The starting design is an 80-residue minibinder that rests its second and third helices against the class H tetracycline repressor protein. The structures and all changes in binding described here are computed predictions, not measurements.

Target: MDAERIVSQSLELLRQEGLAGVTFRKLTTSLHVTAPAIYWRFKDKRELLEAMAEAMLREEFGELAPMPPGQDWRPWLHEVLRRLRRAMLAYPDGARVVAGARPPNTPTLARIPEYGLRALEDGGLSLPQAATVIYTAVHYTFGHVIEEQDSAEAQPTEEFELAYPTVARVMNEGRRVGLTASDVFDAGLSLIIGNQ

Starting design: MTIKERLIKQLKKAARKYVKSGGDDDKKKELEKVKDKALDVLVDEGDDDNADRLAKAHNKLMANLDYLQEFKDTAEEVMK

Structure prediction before any mutation:
Amino acid sequence: MDAERIVSQSLELLRQEGLAGVTFRKLTTSLHVTAPAIYWRFKDKRELLEAMAEAMLREEFGELAPMPPGQDWRPWLHEVLRRLRRAMLAYPDGARVVAGARPPNTPTLARIPEYGLRALEDGGLSLPQAATVIYTAVHYTFGHVIEEQDSAEAQPTEEFELAYPTVARVMNEGRRVGLTASDVFDAGLSLIIGNQ
Amino acid sequence: MTIKERLIKQLKKAARKYVKSGGDDDKKKELEKVKDKALDVLVDEGDDDNADRLAKAHNKLMANLDYLQEFKDTAEEVMK
């Protein structure tokens, strides 16, 4: 059984049922294979999940390239992280799949900080400063999208509003003015990366 | 005796025979047959975690026997 077919079917299960639906039983049933056929391609489920993360990232990024010389790294990095968010949002539980993948086993996920660090260093930051910016922005992206996927219909209850009125005011005002998750994501990135 | 209890006995027996033989191909195939049956049982029960553990243990056993064979081959080569 071709590894790409197993990954494609796993992504279809992810789309239909979320991460809980990605089981070897469902894969063997849908692909008409036995468990050994899957283990011939993947040592364990974690390796399969990492292949799914890489496939999701490649659907969005294709072959991620370094920042072209002479560009401002701030808008470039902001766009790379918007694309990372889009890749994670393409599938239910996609944020958990991507954030759980180990970078050595997920080339595109490893390229993001590699090319980001190069861009920031070329832009005049020391590597320690660049690392702080890059990893803060990447971790923010993972956490934001995980929360975004976990809390799609969140409205405060009366009990919650009484206990945590300031939080409730933020949530109610955002809803009132039509503040989208994308708007909140961009605002947080601007805070980390900086304007201009 | 449950299917799992029976498979445990078969796995231990096949692994012992394979190790005692020093990596005989027929013993390897028999061990793989029993391991494959056990993987299917675990997966059919929805137990991906233990299927992973069994697959990893089998691969580790195969790698250790490969290292043993490599040592034997090297000894023959350098003692010519």

On binder helix 2, D36 lies against target P36, L39 against target Y39, and V43 against target F24, R25 and A35. Binder D40 hydrogen-bonds to the backbone of target A35, and the backbone of binder D44 bonds to target R25.

On helix 3, binder A51, D52 and A55 gather around target Y39. Binder D48 and D52 hydrogen-bond to the target backbone at F24 and K45, respectively. Salt bridges join binder D48 to target K45 and binder K56 to target D44.

Each variant is compared with the working design, the best so far. Mutated positions always belong to the binder.

## Variant 1

Q: What follows from changing D to E at position 48 and D to L at position 52?

A: Computed binding goes down sharply, and no reliable pose remains. Glutamate keeps the charge that paired with target K45 but is longer, while leucine cannot make the side-chain hydrogen bonds of binder D52. Either mutation could be responsible.

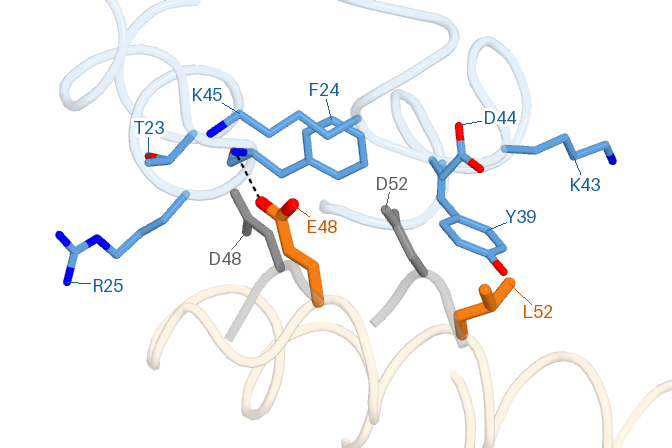
D to E at position 48 and D to L at position 52 near target F24, Y39 and K45, with old side chains gray, new ones orange and target residues blue. The close-ups each come from a single predicted structure, whose polar contacts are dashed; the text follows the consensus of the predictions, so the two can differ.

## Variant 2

Q: How does the binder fare with D to P at position 44 and D to N at position 48?

A: It is expected to be a much weaker binder, and its placement becomes uncertain. Proline may distort the backbone that bonded to target R25, and asparagine lacks the charge for the salt bridge to target K45. Their effects cannot be separated.

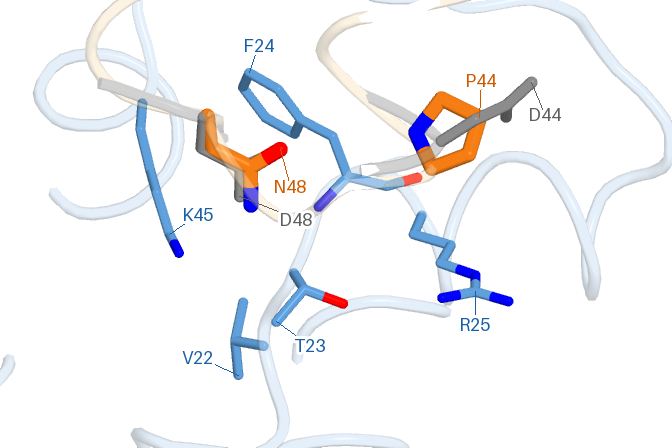
D to P at position 44 and D to N at position 48, overlaid on the earlier pose near target F24, R25 and K45.

## Variant 3

Q: What about D to N at position 36 with D to I at position 52?

A: The pair is expected to reduce affinity greatly. Binder D36 touched only target P36, whereas D52 hydrogen-bonded to target Y39 and the K45 backbone. Losing the polar side chain at 52 seems the likelier cause, but neither mutation is isolated and the new pose is unreliable.

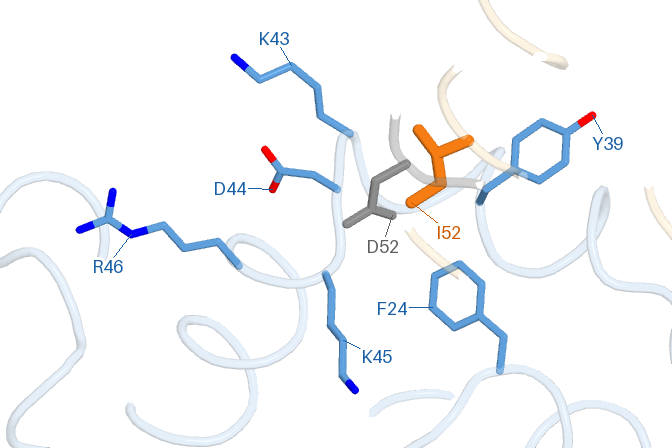
D to I at position 52 beside target Y39, D44 and K45.

## Variant 4

Q: What does D to L at position 40 do?

A: Computed binding goes down. Leucine rests against target T34 but gives up the hydrogen bond to the backbone of target A35. The new nonpolar contact apparently does not repay what is lost.

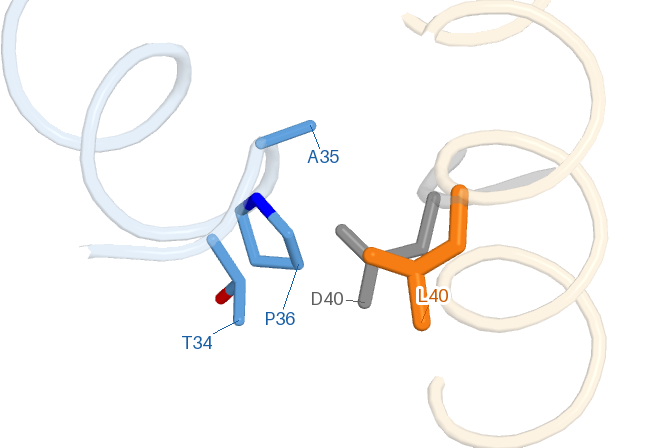
D to L at position 40 beside target T34, A35 and P36.

## Variant 5

Q: What is the effect of L to E at position 39?

A: The variant is expected to be a far weaker binder, with no dependable pose. Binder L39 lay against target Y39, and a carboxylate is probably a poor substitute for a hydrophobic side chain there, since burying a charge is costly.

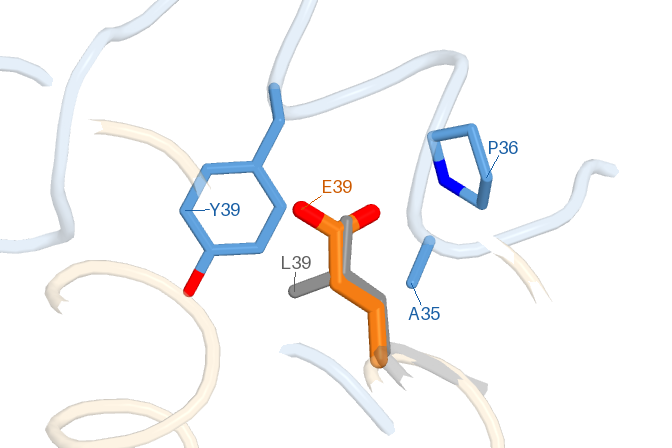
L to E at position 39, overlaid on the earlier pose near target A35, P36 and Y39.

## Variant 6

Q: What happens with V to L at position 43 and A to V at position 55?

A: Together they are expected to reduce affinity. Both larger residues keep their partners, but the surroundings shift. Binder D40 and D44 gain salt bridges to target R25, and binder L39 reaches target A35. Meanwhile binder D36 leaves target P36, binder A51 leaves target Y39, and D40 loses its bond to the target backbone. The added bulk may change how the helices sit, though neither mutation can be singled out.

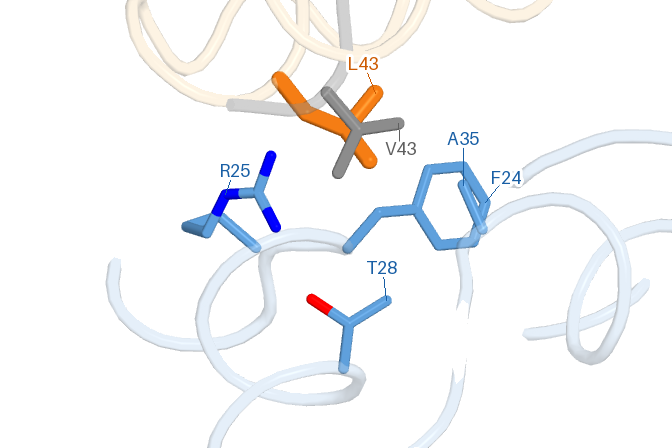
V to L at position 43 among target F24, R25, T28 and A35.

## Variant 7

Q: How does D to L at position 48 compare?

A: Computed binding goes down steeply, and the binder can no longer be placed with confidence. Aspartate bonded to the backbone of target F24 and paired with target K45. Leucine is similar in size but its side chain can do neither, which suggests that polar chemistry matters here.

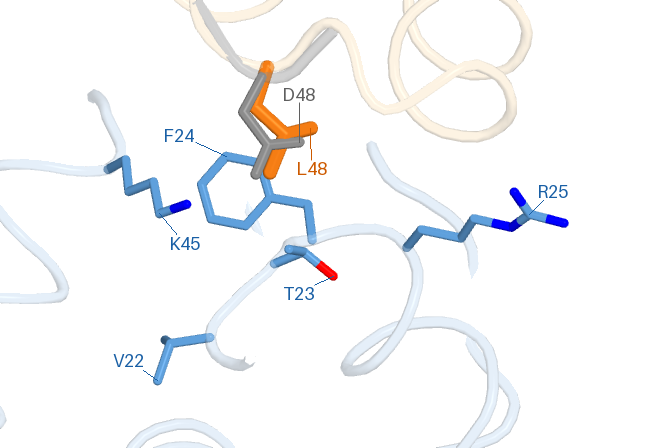
D to L at position 48, overlaid on the earlier pose near target F24 and K45.

## Variant 8

Q: What comes of L to M at position 39 with A to L at position 55?

A: This is expected to be a much weaker binder, without a trustworthy pose. Both original residues touched target Y39. Flexible methionine may fit the ring less well, or leucine may crowd it, but the pair does not reveal which.

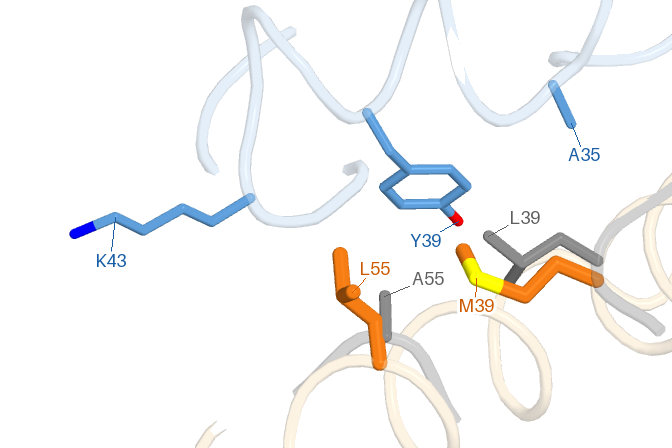
L to M at position 39 and A to L at position 55 near target A35, Y39 and K43.

## Variant 9

Q: Where does D to S at position 52 lead?

A: It is expected to reduce affinity. Serine preserves the hydrogen bonding to target Y39 and still touches target D44. However, it loses both the packing and the backbone bond with target K45, and binder D48 stops packing against that lysine too. A short hydroxyl seems to do only part of aspartate's job.

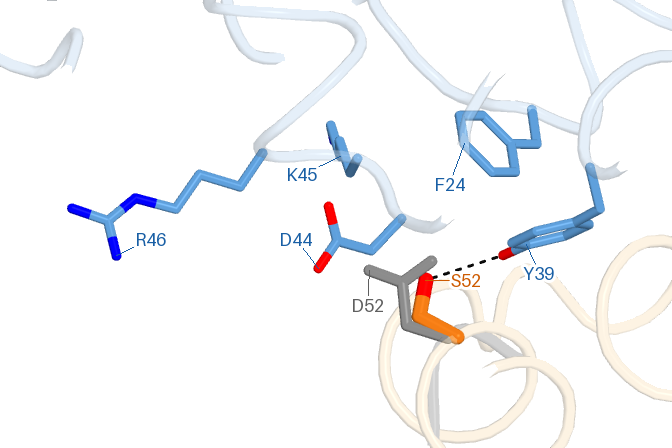
D to S at position 52 beside target Y39, D44 and K45.

## Variant 10

Q: And D to P at position 52?

A: Computed binding goes far down, leaving the pose unresolved. Proline has no polar side chain to offer target Y39 or the K45 backbone, and it may also bend helix 3.

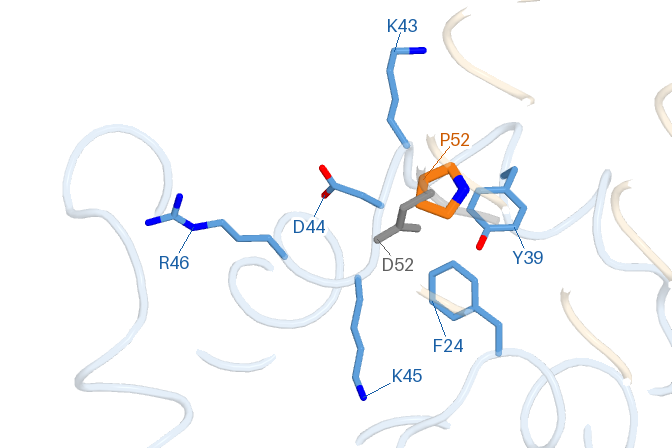
D to P at position 52 near target Y39, D44 and K45.

## Variant 11

Q: What results from A to N at position 55?

A: The mutation is expected to enhance affinity. Asparagine keeps alanine's contact with target Y39 and adds a hydrogen bond to the backbone of target K43. That residue lies in a loop, where backbone groups are often free to take a partner, so the new bond plausibly explains the gain. This variant becomes the working design.

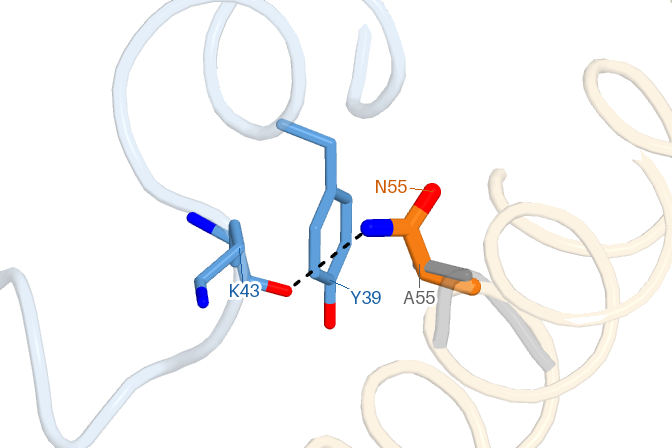
A to N at position 55 beside target Y39 and K43.

## Variant 12

Q: With binder N55 in place, what does D to N at position 40 do?

A: Computed binding stays about the same. The amide bonds to the backbone of target A35 as the carboxylate did, suggesting that the charge is dispensable. The working design keeps D40.

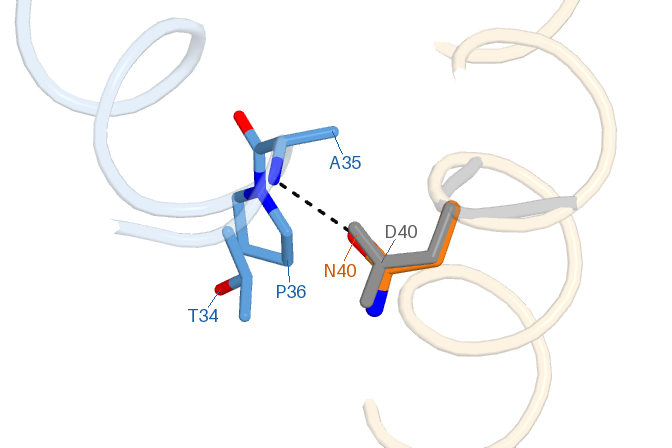
D to N at position 40 near target T34, A35 and P36.

## Variant 13

Q: How does the working design respond to D to M at position 52?

A: The mutation is expected to reduce affinity severely, and no clear pose emerges. Methionine could in principle lie against target Y39, but its flexibility apparently cannot make up for aspartate's hydrogen bonds to that residue and the target K45 backbone.

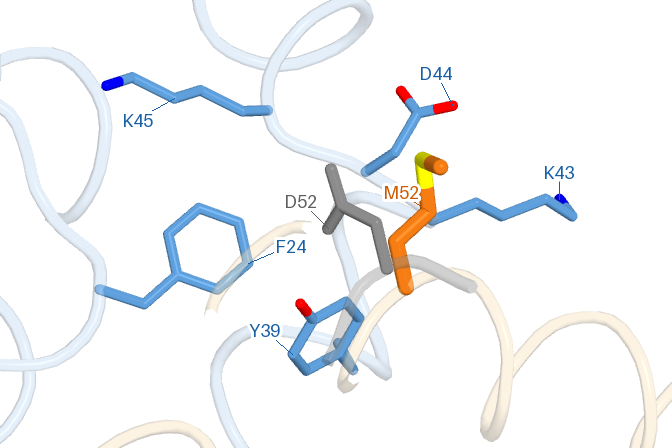
D to M at position 52 near target Y39, D44 and K45.

## Variant 14

Q: What is the outcome of D to Y at position 40?

A: Computed binding goes up. The hydrogen bond to the backbone of target A35 disappears and tyrosine finds no lasting partner on the target, so the contacts do not explain the gain. Y40 joins N55 in the working design.

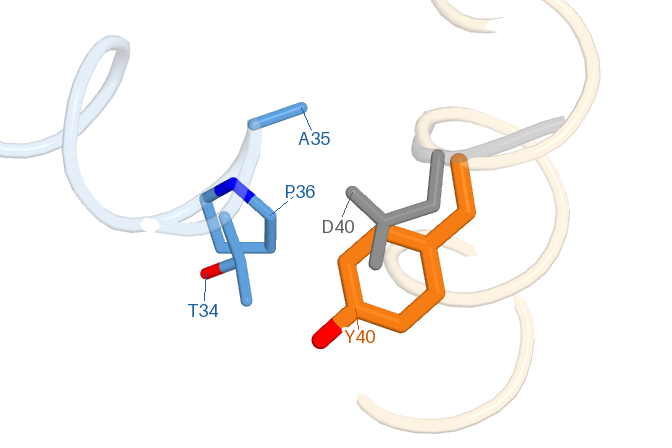
D to Y at position 40 near target T34, A35 and P36.

## Variant 15

Q: What follows from D to V at position 52?

A: The variant is expected to be a much weaker binder, and its position on the target is uncertain. Valine removes the side-chain hydrogen bonding around target Y39 and K45, the likely problem with the other nonpolar replacements here as well.

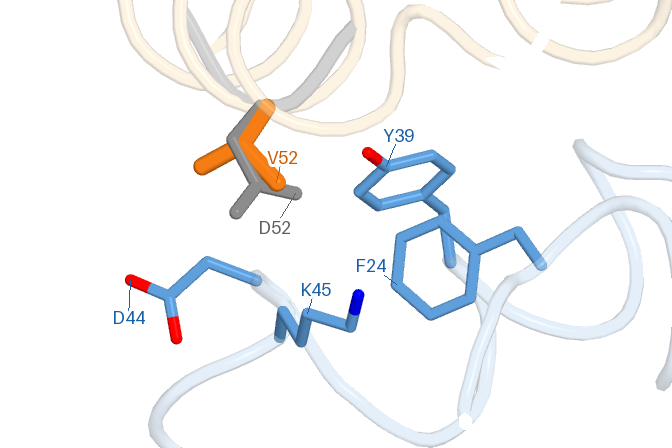
D to V at position 52, overlaid on the earlier pose near target Y39, D44 and K45.

## Variant 16

Q: What happens with Y to N at position 40 and K to T at position 56?

A: The result is expected to be a stronger binder, and both mutations are kept. Binder N40 restores the hydrogen bond to the backbone of target A35. Binder K56 has already lost its steady contact with target D44, and threonine makes none with the target. Because asparagine only matched aspartate at position 40 in variant 12, threonine may well contribute, though the contacts do not show how.

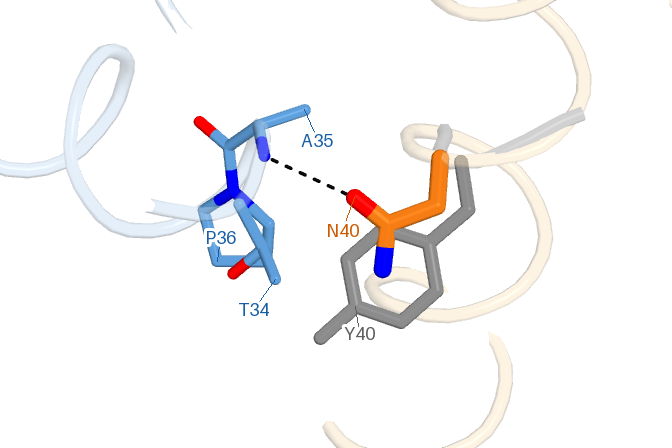
Y to N at position 40 near target T34, A35 and P36.

## What the target favors

Variant 16 is the best design overall, with computed binding far above the start. It carries D to N at position 40, A to N at position 55 and K to T at position 56, and its interface is predicted with confidence.

Final design: MTIKERLIKQLKKAARKYVKSGGDDDKKKELEKVKDKALNVLVDEGDDDNADRLNTAHNKLMANLDYLQEFKDTAEEVMK

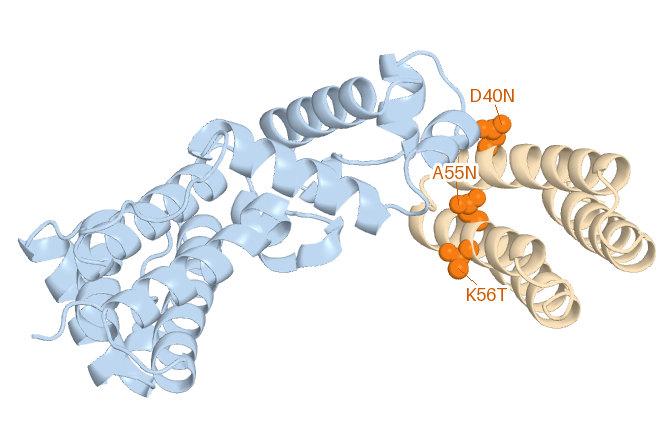
The whole final complex, with the target pale blue, the binder pale orange and side chains that differ from the start shown as orange spheres.

The predictions favor short polar side chains on helix 3 that reach the target backbone: binder D48 at target F24, binder D52 at target K45 and binder N55 at target K43. D48 also pairs with the charge of target K45, and D52 hydrogen-bonds to target Y39. Beside these, they favor compact nonpolar packing, with binder L39 and A51 against target Y39 and binder V43 against target F24, R25 and A35. Position 40 is more permissive, accepting aspartate, asparagine or tyrosine, though leucine fares worse, and position 56 need not be charged.

The predictions argue against nonpolar residues at 52, where even serine falls short, and against leucine at 48 or glutamate at 39. Added hydrophobic bulk at 43 and 55 and proline at 44 also look unfavorable, although that evidence comes only from paired mutations.